Minibinder variants against an OmpR/PhoB-type domain

The surface covered by the binder combined an exposed tryptophan and valine on a strand with neighbouring helices rich in aspartate and arginine. It belonged to an OmpR/PhoB-type domain-containing protein from Salipiger bermudensis, and the 93-residue minibinder lay across it with its second and third helices. All structures and changes in binding described here were computed, and none was measured.

Target sequence: MNEDLVRLRQCLGFRTRRMALVVLVLFLRRNGWVYSPDHVADRLAQVIGYDPTEEAVRGAVKAARRALVRAGWPVQIRAEYGIGYSVTWPRGWKVPEPGDSAAACAADISPPSPAPAGAKPS

Starting binder, the initial running best: NPFLSIKERIKLLKKNMKKSEKKVAKGEITAQEANRDIFNLFLKFKSNLEKQLKDAGLSKKDIKKELKKFNRKAFAEIDKYGDKVEELEKERQ

The two are predicted to dock like this:
Amino acid sequence: MNEDLVRLRQCLGFRTRRMALVVLVLFLRRNGWVYSPDHVADRLAQVIGYDPTEEAVRGAVKAARRALVRAGWPVQIRAEYGIGYSVTWPRGWKVPEPGDSAAACAADISPPSPAPAGAKPS
Amino acid sequence: NPFLSIKERIKLLKKNMKKSEKKVAKGEITAQEANRDIFNLFLKFKSNLEKQLKDAGLSKKDIKKELKKFNRKAFAEIDKYGDKVEELEKERQ
């Protein structure tokens, strides 16, 4: 767990909150897996030393999503009502190694062009 | 109805994990389906444990403590299981 946190910190930088890194260590283990909120809470509790509230769990997941967007990583975290969080990414994508992130993260993507006017769909 | 200990519940969960691992190895289900099966089983065992603890008259504080203990042990096994079913799926291909 500690090695995975260090690797993710190196890839995602200091703007990413510690609780979001903990969530991502869990979520990035396996493509297409589902995690209950209790599973997330258990992992967070191991780091902070007490049980997080449901709000804190949701906040950590939200921060994890923001970190993924910021990094340009094609990972989706979907909240499935009454079930938990499903986590998916494209076949063939892998979490970058820290050196790869510094030189060319998997998403070697220029900033997106300015979005078109706020089209209603999507 | 007999009270099942956390150890006994974890043993049952692992037994079902082994059954699902065999199905993944045979190609009968995917690793993702195996994860979903065990995820649903975990929720069922947790709900059943909570009910039995309430029926046994434990305080809310003690029930919460026991559910945490169950969760910690179950998630340790679920993590190992996830690694195993992914490996089995890759080896079959």
């Amino acid at each position: 767990m500690n090695e995975d946190l260090v690797r993710l910190r190196q890839c995602l930088g200091f703007r990413t909150r510690r609780m979001a890194l903990v969530v991502l260590v869990l979520f990035l283990r396996r493509n297409g897996w589902v995690y209950s909120p209790d599973h997330v809470a258990d992992r967070l509790a191991q780091v902070i030393g007490y049980d997080p509230t449901e709000e804190a769990v949701r906040g950590a997941v939200k921060a994890a999503r923001r970190a993924l967007v910021r990094a340009g990583w094609p990972v989706q975290i979907r909240a499935e009502y009454g079930i938990g969080y499903s986590v998916t990414w494209p076949r063939g994508w892998k979490v970058p190694e820290p050196g790869d992130s510094a030189a060319a993260c998997a998403a070697d993507i220029s900033p997106p062009s300015p979005a078109p006017a706020g089209a209603k769909p999507s | 109805n007999p009270f099942l200990s956390i150890k006994e519940r974890i043993k049952l969960l692992k037994k079902n994990m082994k059954k699902s691992e065999k199905k993944v190895a045979k190609g009968e289900i995917t690793a993702q389906e195996a994860n979903r099966d065990i995820f649903n089983l975990f929720l069922k065992f947790k709900s059943n444990l909570e009910k039995q603890l309430k029926d046994a008259g434990l305080s809310k504080k003690d029930i919460k403590k026991e559910l945490k203990k169950f969760n910690r042990k179950a998630f340790a096994e679920i993590d190992k299981y996830g690694d195993k079913v992914e490996e089995l799926e890759k080896e079959r291909q």

Candidate 1 had glutamine in place of Asn35 and tyrosine in place of Phe75. Asn35 had rested on target Trp33, and Phe75 on target Asp38, His39 and Asp42. From what the model said, the pair likely diminished binding greatly. No reliable complex emerged, so the effects of the two larger side chains could not be separated.

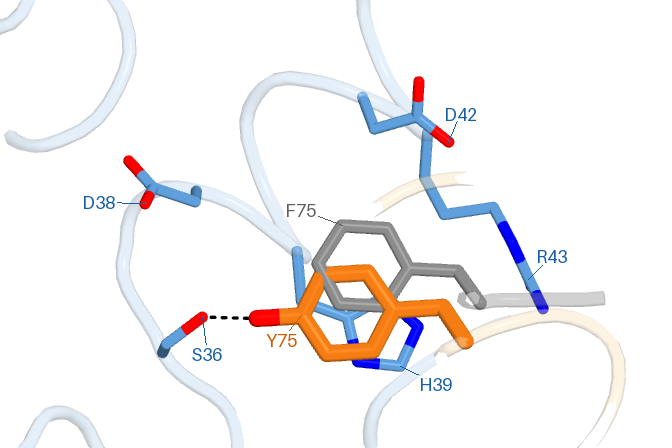
Tyrosine (orange) in place of binder Phe75 (gray), with target residues including Asp38, His39 and Asp42 in blue. These views use one predicted model apiece and draw its polar contacts as dashes; the text goes by what most predictions agree on, which may be fewer bonds.

Candidate 2 had leucine in place of Arg36 and asparagine in place of Phe75, the ring beside target His39. Arg36 had touched target Val34 and formed a salt bridge with target Glu80. The predicted effect was to weaken binding severely. The binder found no settled position, perhaps because a charge pair and a broad packing surface vanished together.

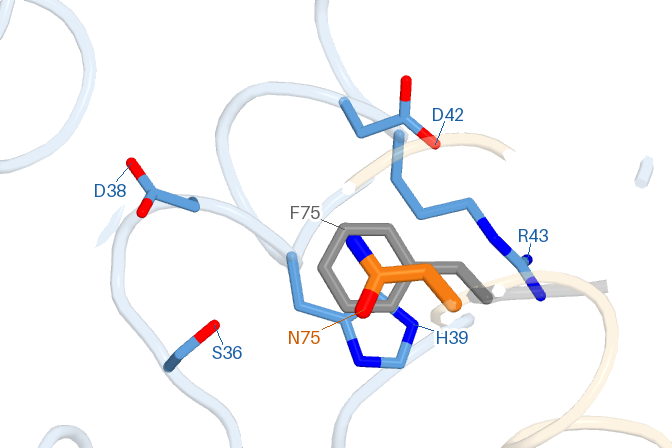
Asparagine in place of binder Phe75, near target Asp38, His39 and Asp42.

Candidate 3 had lysine in place of Glu86, which had lain against target Arg30 and hydrogen-bonded to target Trp33. Modelled binding deteriorated sharply, leaving no trustworthy pose. Lysine cannot accept that hydrogen bond, and its charge was probably unwelcome beside an arginine.

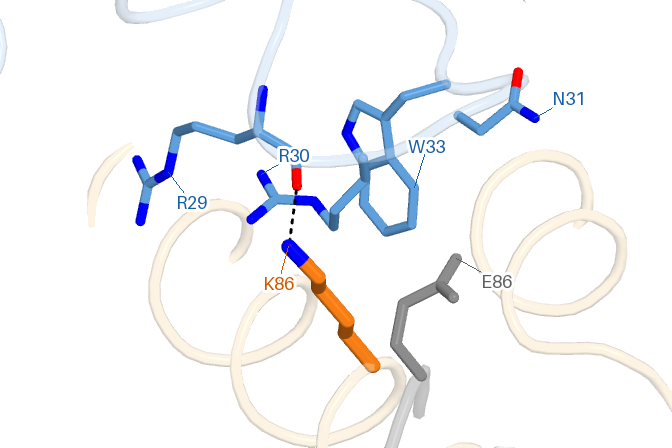
Lysine in place of binder Glu86, near target Arg29, Arg30 and Trp33.

Candidate 4 had isoleucine in place of Ala31, which had grazed target Trp33, and tyrosine in place of Gly82, whose backbone had hydrogen-bonded to target Arg30. Its computed binding was far weaker than that of the running best. The arrangement was uncertain, though a ring replacing glycine may have held the third helix away from the target.

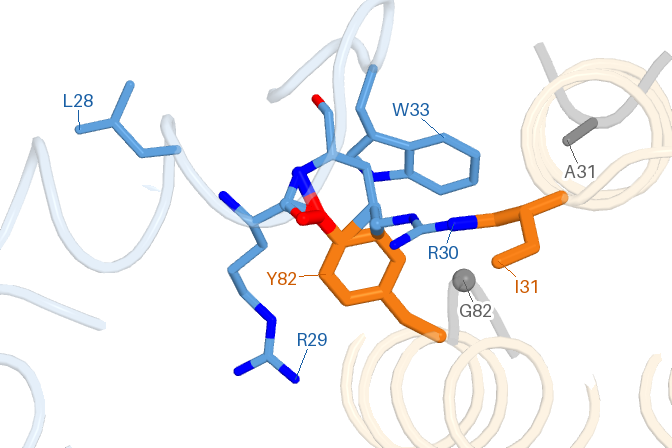
Tyrosine in place of binder Gly82 and isoleucine in place of Ala31, near target Arg30 and Trp33.

Candidate 5 had tryptophan in place of Arg36, the partner of target Glu80, and leucine in place of Asn71, which had just reached target Asp38. Relative to the running best, it was predicted to bind worse. No dependable structure resulted, and losing the salt bridge was only one possible cause.

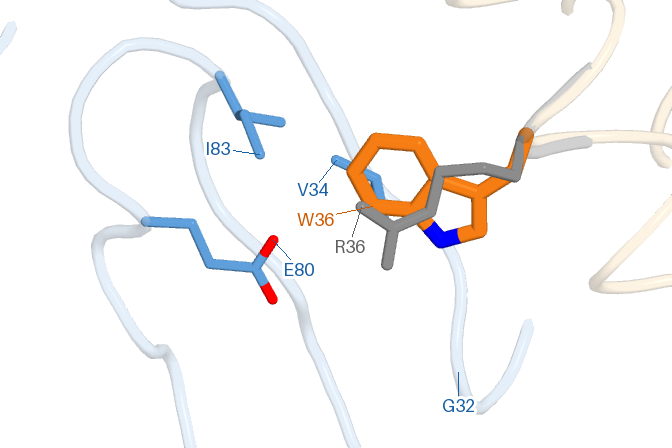
Tryptophan in place of binder Arg36, laid onto the earlier design's pose near target Val34, Glu80 and Ile83.

Candidate 6 had phenylalanine in place of Asn35, a neighbour of target Trp33. Computationally, it bound unfavorably compared with the running best. The new ring still met Trp33, but binder Val85 lost contact with that tryptophan, suggesting that the added bulk disturbed the surrounding packing.

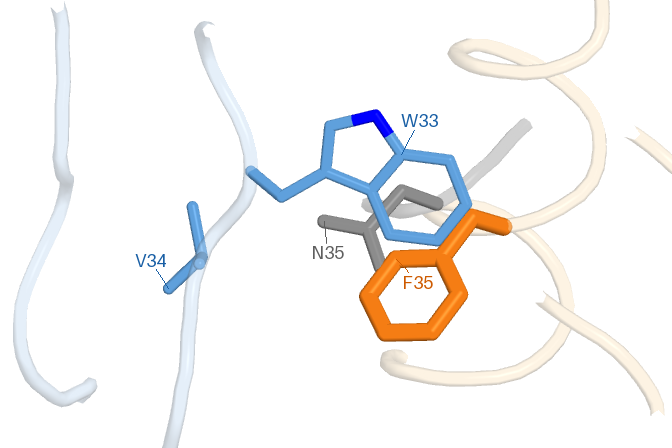
Phenylalanine in place of binder Asn35, near target Trp33 and Val34.

Candidate 7 had glutamine in place of Asp83, which had paired with target Arg29 and Arg30, and phenylalanine in place of Val85, which had touched target Trp33. According to the model, these mutations likely reduced binding greatly. The binder could not be placed reliably. Lost charge pairing or crowding at the tryptophan could each have contributed.

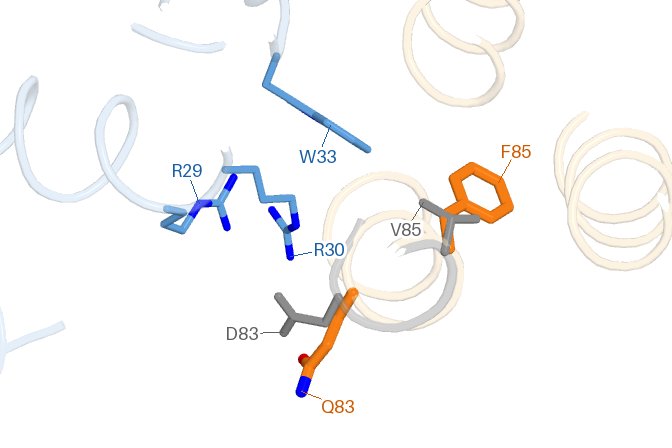
Glutamine in place of binder Asp83 and phenylalanine in place of Val85, near target Arg29, Arg30 and Trp33.

Candidate 8 had threonine in place of Asn71, which had only brushed target Asp38. What this did to predicted binding was weaken it drastically. No clear pose remained, and so faint an original contact did not explain the loss.

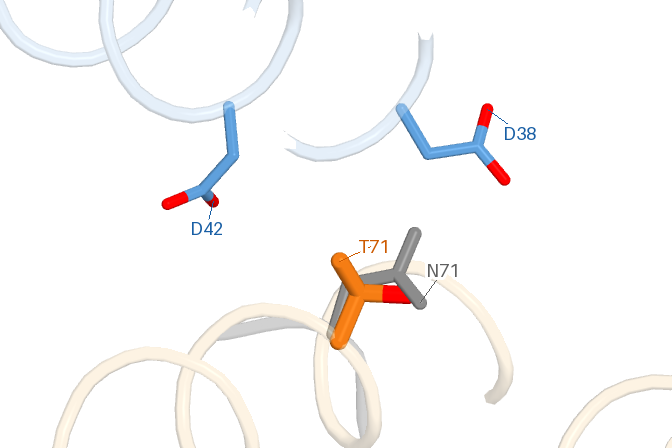
Threonine in place of binder Asn71, laid onto the earlier design's pose near target Asp38 and Asp42.

Candidate 9 had tryptophan in place of Tyr81, which had leaned on target Trp33. Computed binding improved, and this became the running best. The new tryptophan kept that contact, while binder Asn35 gained a hydrogen bond to the backbone of target Val34. The broader ring may have seated the binder better along the strand.

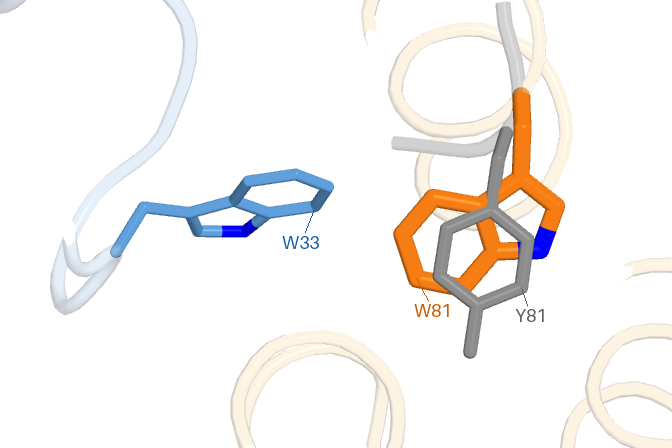
Tryptophan in place of binder Tyr81, beside target Trp33.

Candidate 10, carrying Trp81 forward, had glutamine in place of Asn71, at the fringe of target Asp38. Its modelled binding was much weaker than that of the running best. Glutamine made fuller contact with Asp38, so the contacts gave no clear reason.

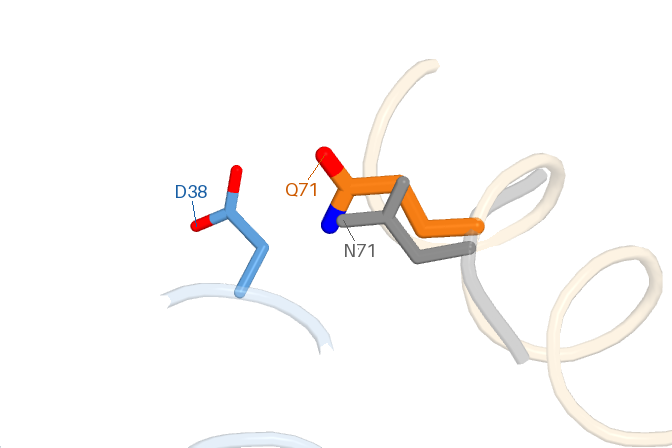
Glutamine in place of binder Asn71, beside target Asp38.

Candidate 11 had aspartate in place of Asn35 and asparagine in place of Arg36. The former had engaged target Trp33 and the Val34 backbone, the latter target Glu80. Relative to the running best, the prediction was for far worse binding, and no credible complex formed. The more negative patch probably suited the neighbourhood of Glu80 poorly.

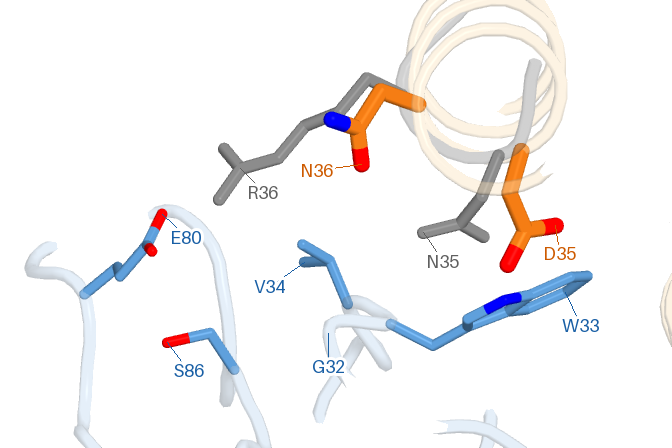
Aspartate in place of binder Asn35 and asparagine in place of Arg36, laid onto the earlier design's pose near target Trp33, Val34 and Glu80.

Candidate 12 had phenylalanine in place of Asn35, this time alongside binder Trp81. The asparagine had contacted target Trp33 and Val34. Computationally, this binder compared very unfavorably with the running best, and its placement was unresolved. Phenylalanine's side chain could not make the newly gained hydrogen bond, which may explain a steeper drop than in candidate 6.

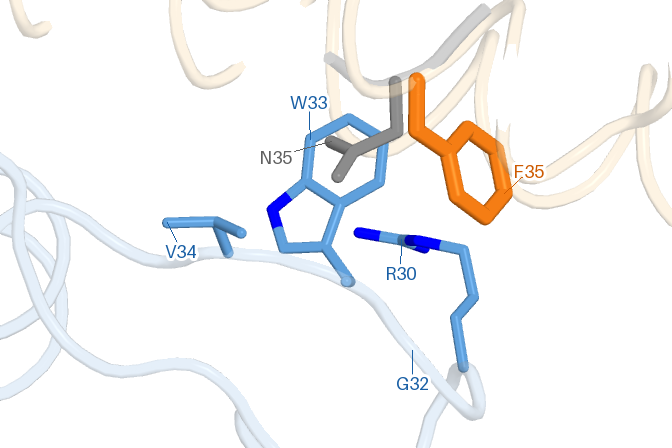
Phenylalanine in place of binder Asn35, near target Arg30, Trp33 and Val34.

Candidate 13 had leucine in place of Phe39 and lysine in place of Glu89. Phe39 had covered target Val34, Tyr35, Ser36 and Ile83, while Glu89 had no lasting contact. From what the model said, the pair likely enhanced binding, and both entered the running best. Leucine kept those contacts except Tyr35, lysine skimmed target Asn31, and binder Phe42 now reached target Asp38. The smaller leucine may have let the helix settle, but neither mutation was tested alone.

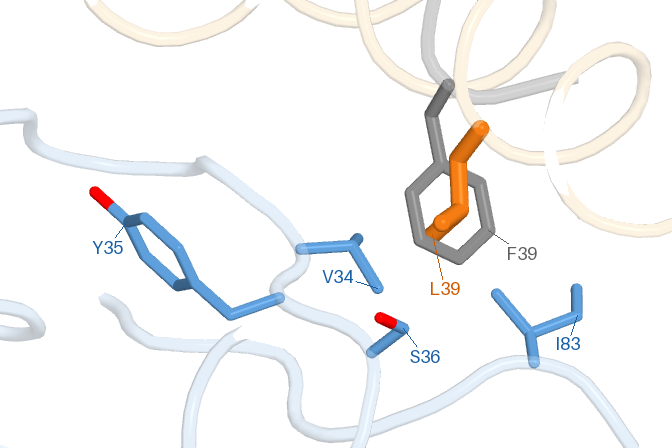
Leucine in place of binder Phe39, near target Val34, Tyr35, Ser36 and Ile83.

Candidate 14 had lysine in place of Arg72 and tyrosine in place of Phe75. Arg72 had paired with target Asp42 and touched target Gln46, and Phe75 had covered target Asp38, His39 and Asp42. The expected effect was to weaken binding greatly. Tyrosine added hydrogen bonds to target Ser36 and Asp38, but lysine scarcely reached Asp42 and binder Phe42 left Asp38. The new bonds apparently did not repay the lost salt bridge and packing.

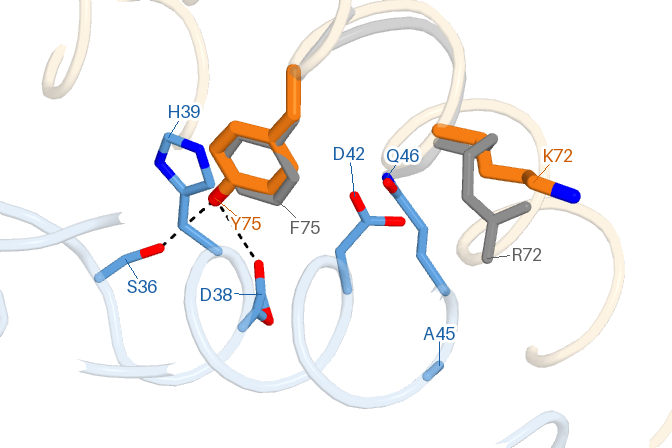
Tyrosine in place of binder Phe75 and lysine in place of Arg72, near target Ser36, Asp38, Asp42 and Gln46.

Candidate 15 had tyrosine in place of Ala31, at the edge of target Trp33, and arginine in place of Phe75, over target Asp38, His39 and Asp42. Predicted binding deteriorated steeply. Tyrosine met Trp33 and hydrogen-bonded to the backbone of target Asn31, while arginine paired with Asp42 but came close to target Arg43. Binder Asp79 gained packing, whereas binder Phe42, Lys68 and Arg72 lost some. Charge repulsion may have shifted the interface, although the tyrosine could also have contributed.

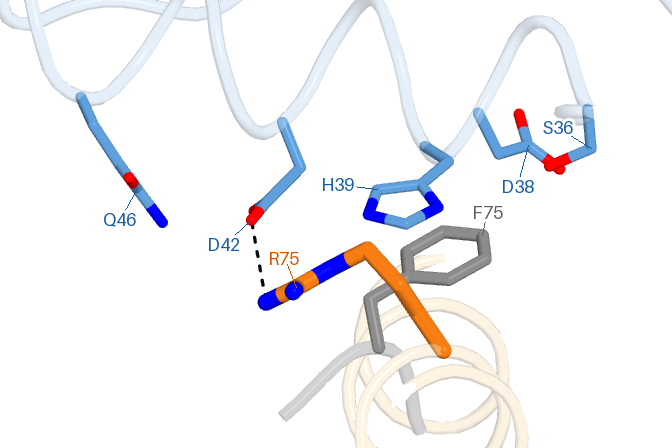
Arginine in place of binder Phe75, near target Asp38, His39 and Asp42.

Candidate 16 had tryptophan in place of Phe42, which had rested on target Asp38, and glutamate back in place of Lys89, which had grazed target Asn31. Its computed binding was stronger than that of the running best, which it replaced. Tryptophan spanned target Ser36 and Asp38, binder Asn71 gained a hydrogen bond to Asp38, and the glutamate made no persistent contact. Wider coverage by the ring was a plausible reason, though the mutations were not separated.

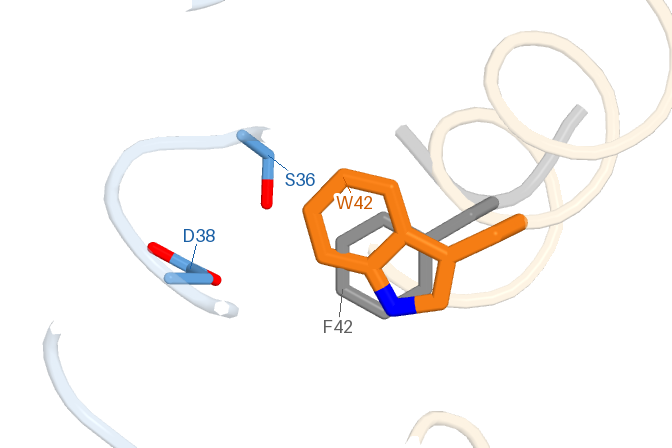
Tryptophan in place of binder Phe42, near target Ser36 and Asp38.

Candidate 16 was the best overall and was predicted to bind far better than the start. It carried leucine in place of Phe39, tryptophan in place of Phe42 and tryptophan in place of Tyr81.

Final binder: NPFLSIKERIKLLKKNMKKSEKKVAKGEITAQEANRDILNLWLKFKSNLEKQLKDAGLSKKDIKKELKKFNRKAFAEIDKWGDKVEELEKERQ

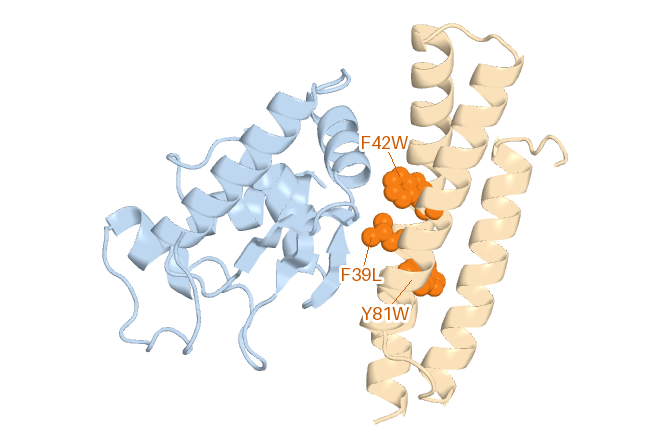
The final complex, with the target pale blue, the binder pale orange and side chains differing from the start as orange spheres.

Around target Trp33 and Val34, the predictions favored hydrophobic cover from binder Trp81, Val85 and Leu39, with the small amide of Asn35 bonding to the target backbone. Over target Ser36 to Asp42, they favored the aromatic faces of binder Trp42 and Phe75, with asparagine kept at position 71. The preferred design also matched charges: binder Arg36, Lys46, Lys68 and Arg72 met target Glu80, Asp38, Asp51 and Asp42 respectively, while binder Asp79, Asp83 and Glu86 faced the target's arginines at 29, 30 and 43.

The predictions argued most directly against phenylalanine at binder position 35, threonine or glutamine at 71, and lysine at 86. Replacing Ala31, Arg36, Arg72, Phe75, Gly82, Asp83 or Val85 in the binder was also disfavored, though only ever in paired mutations.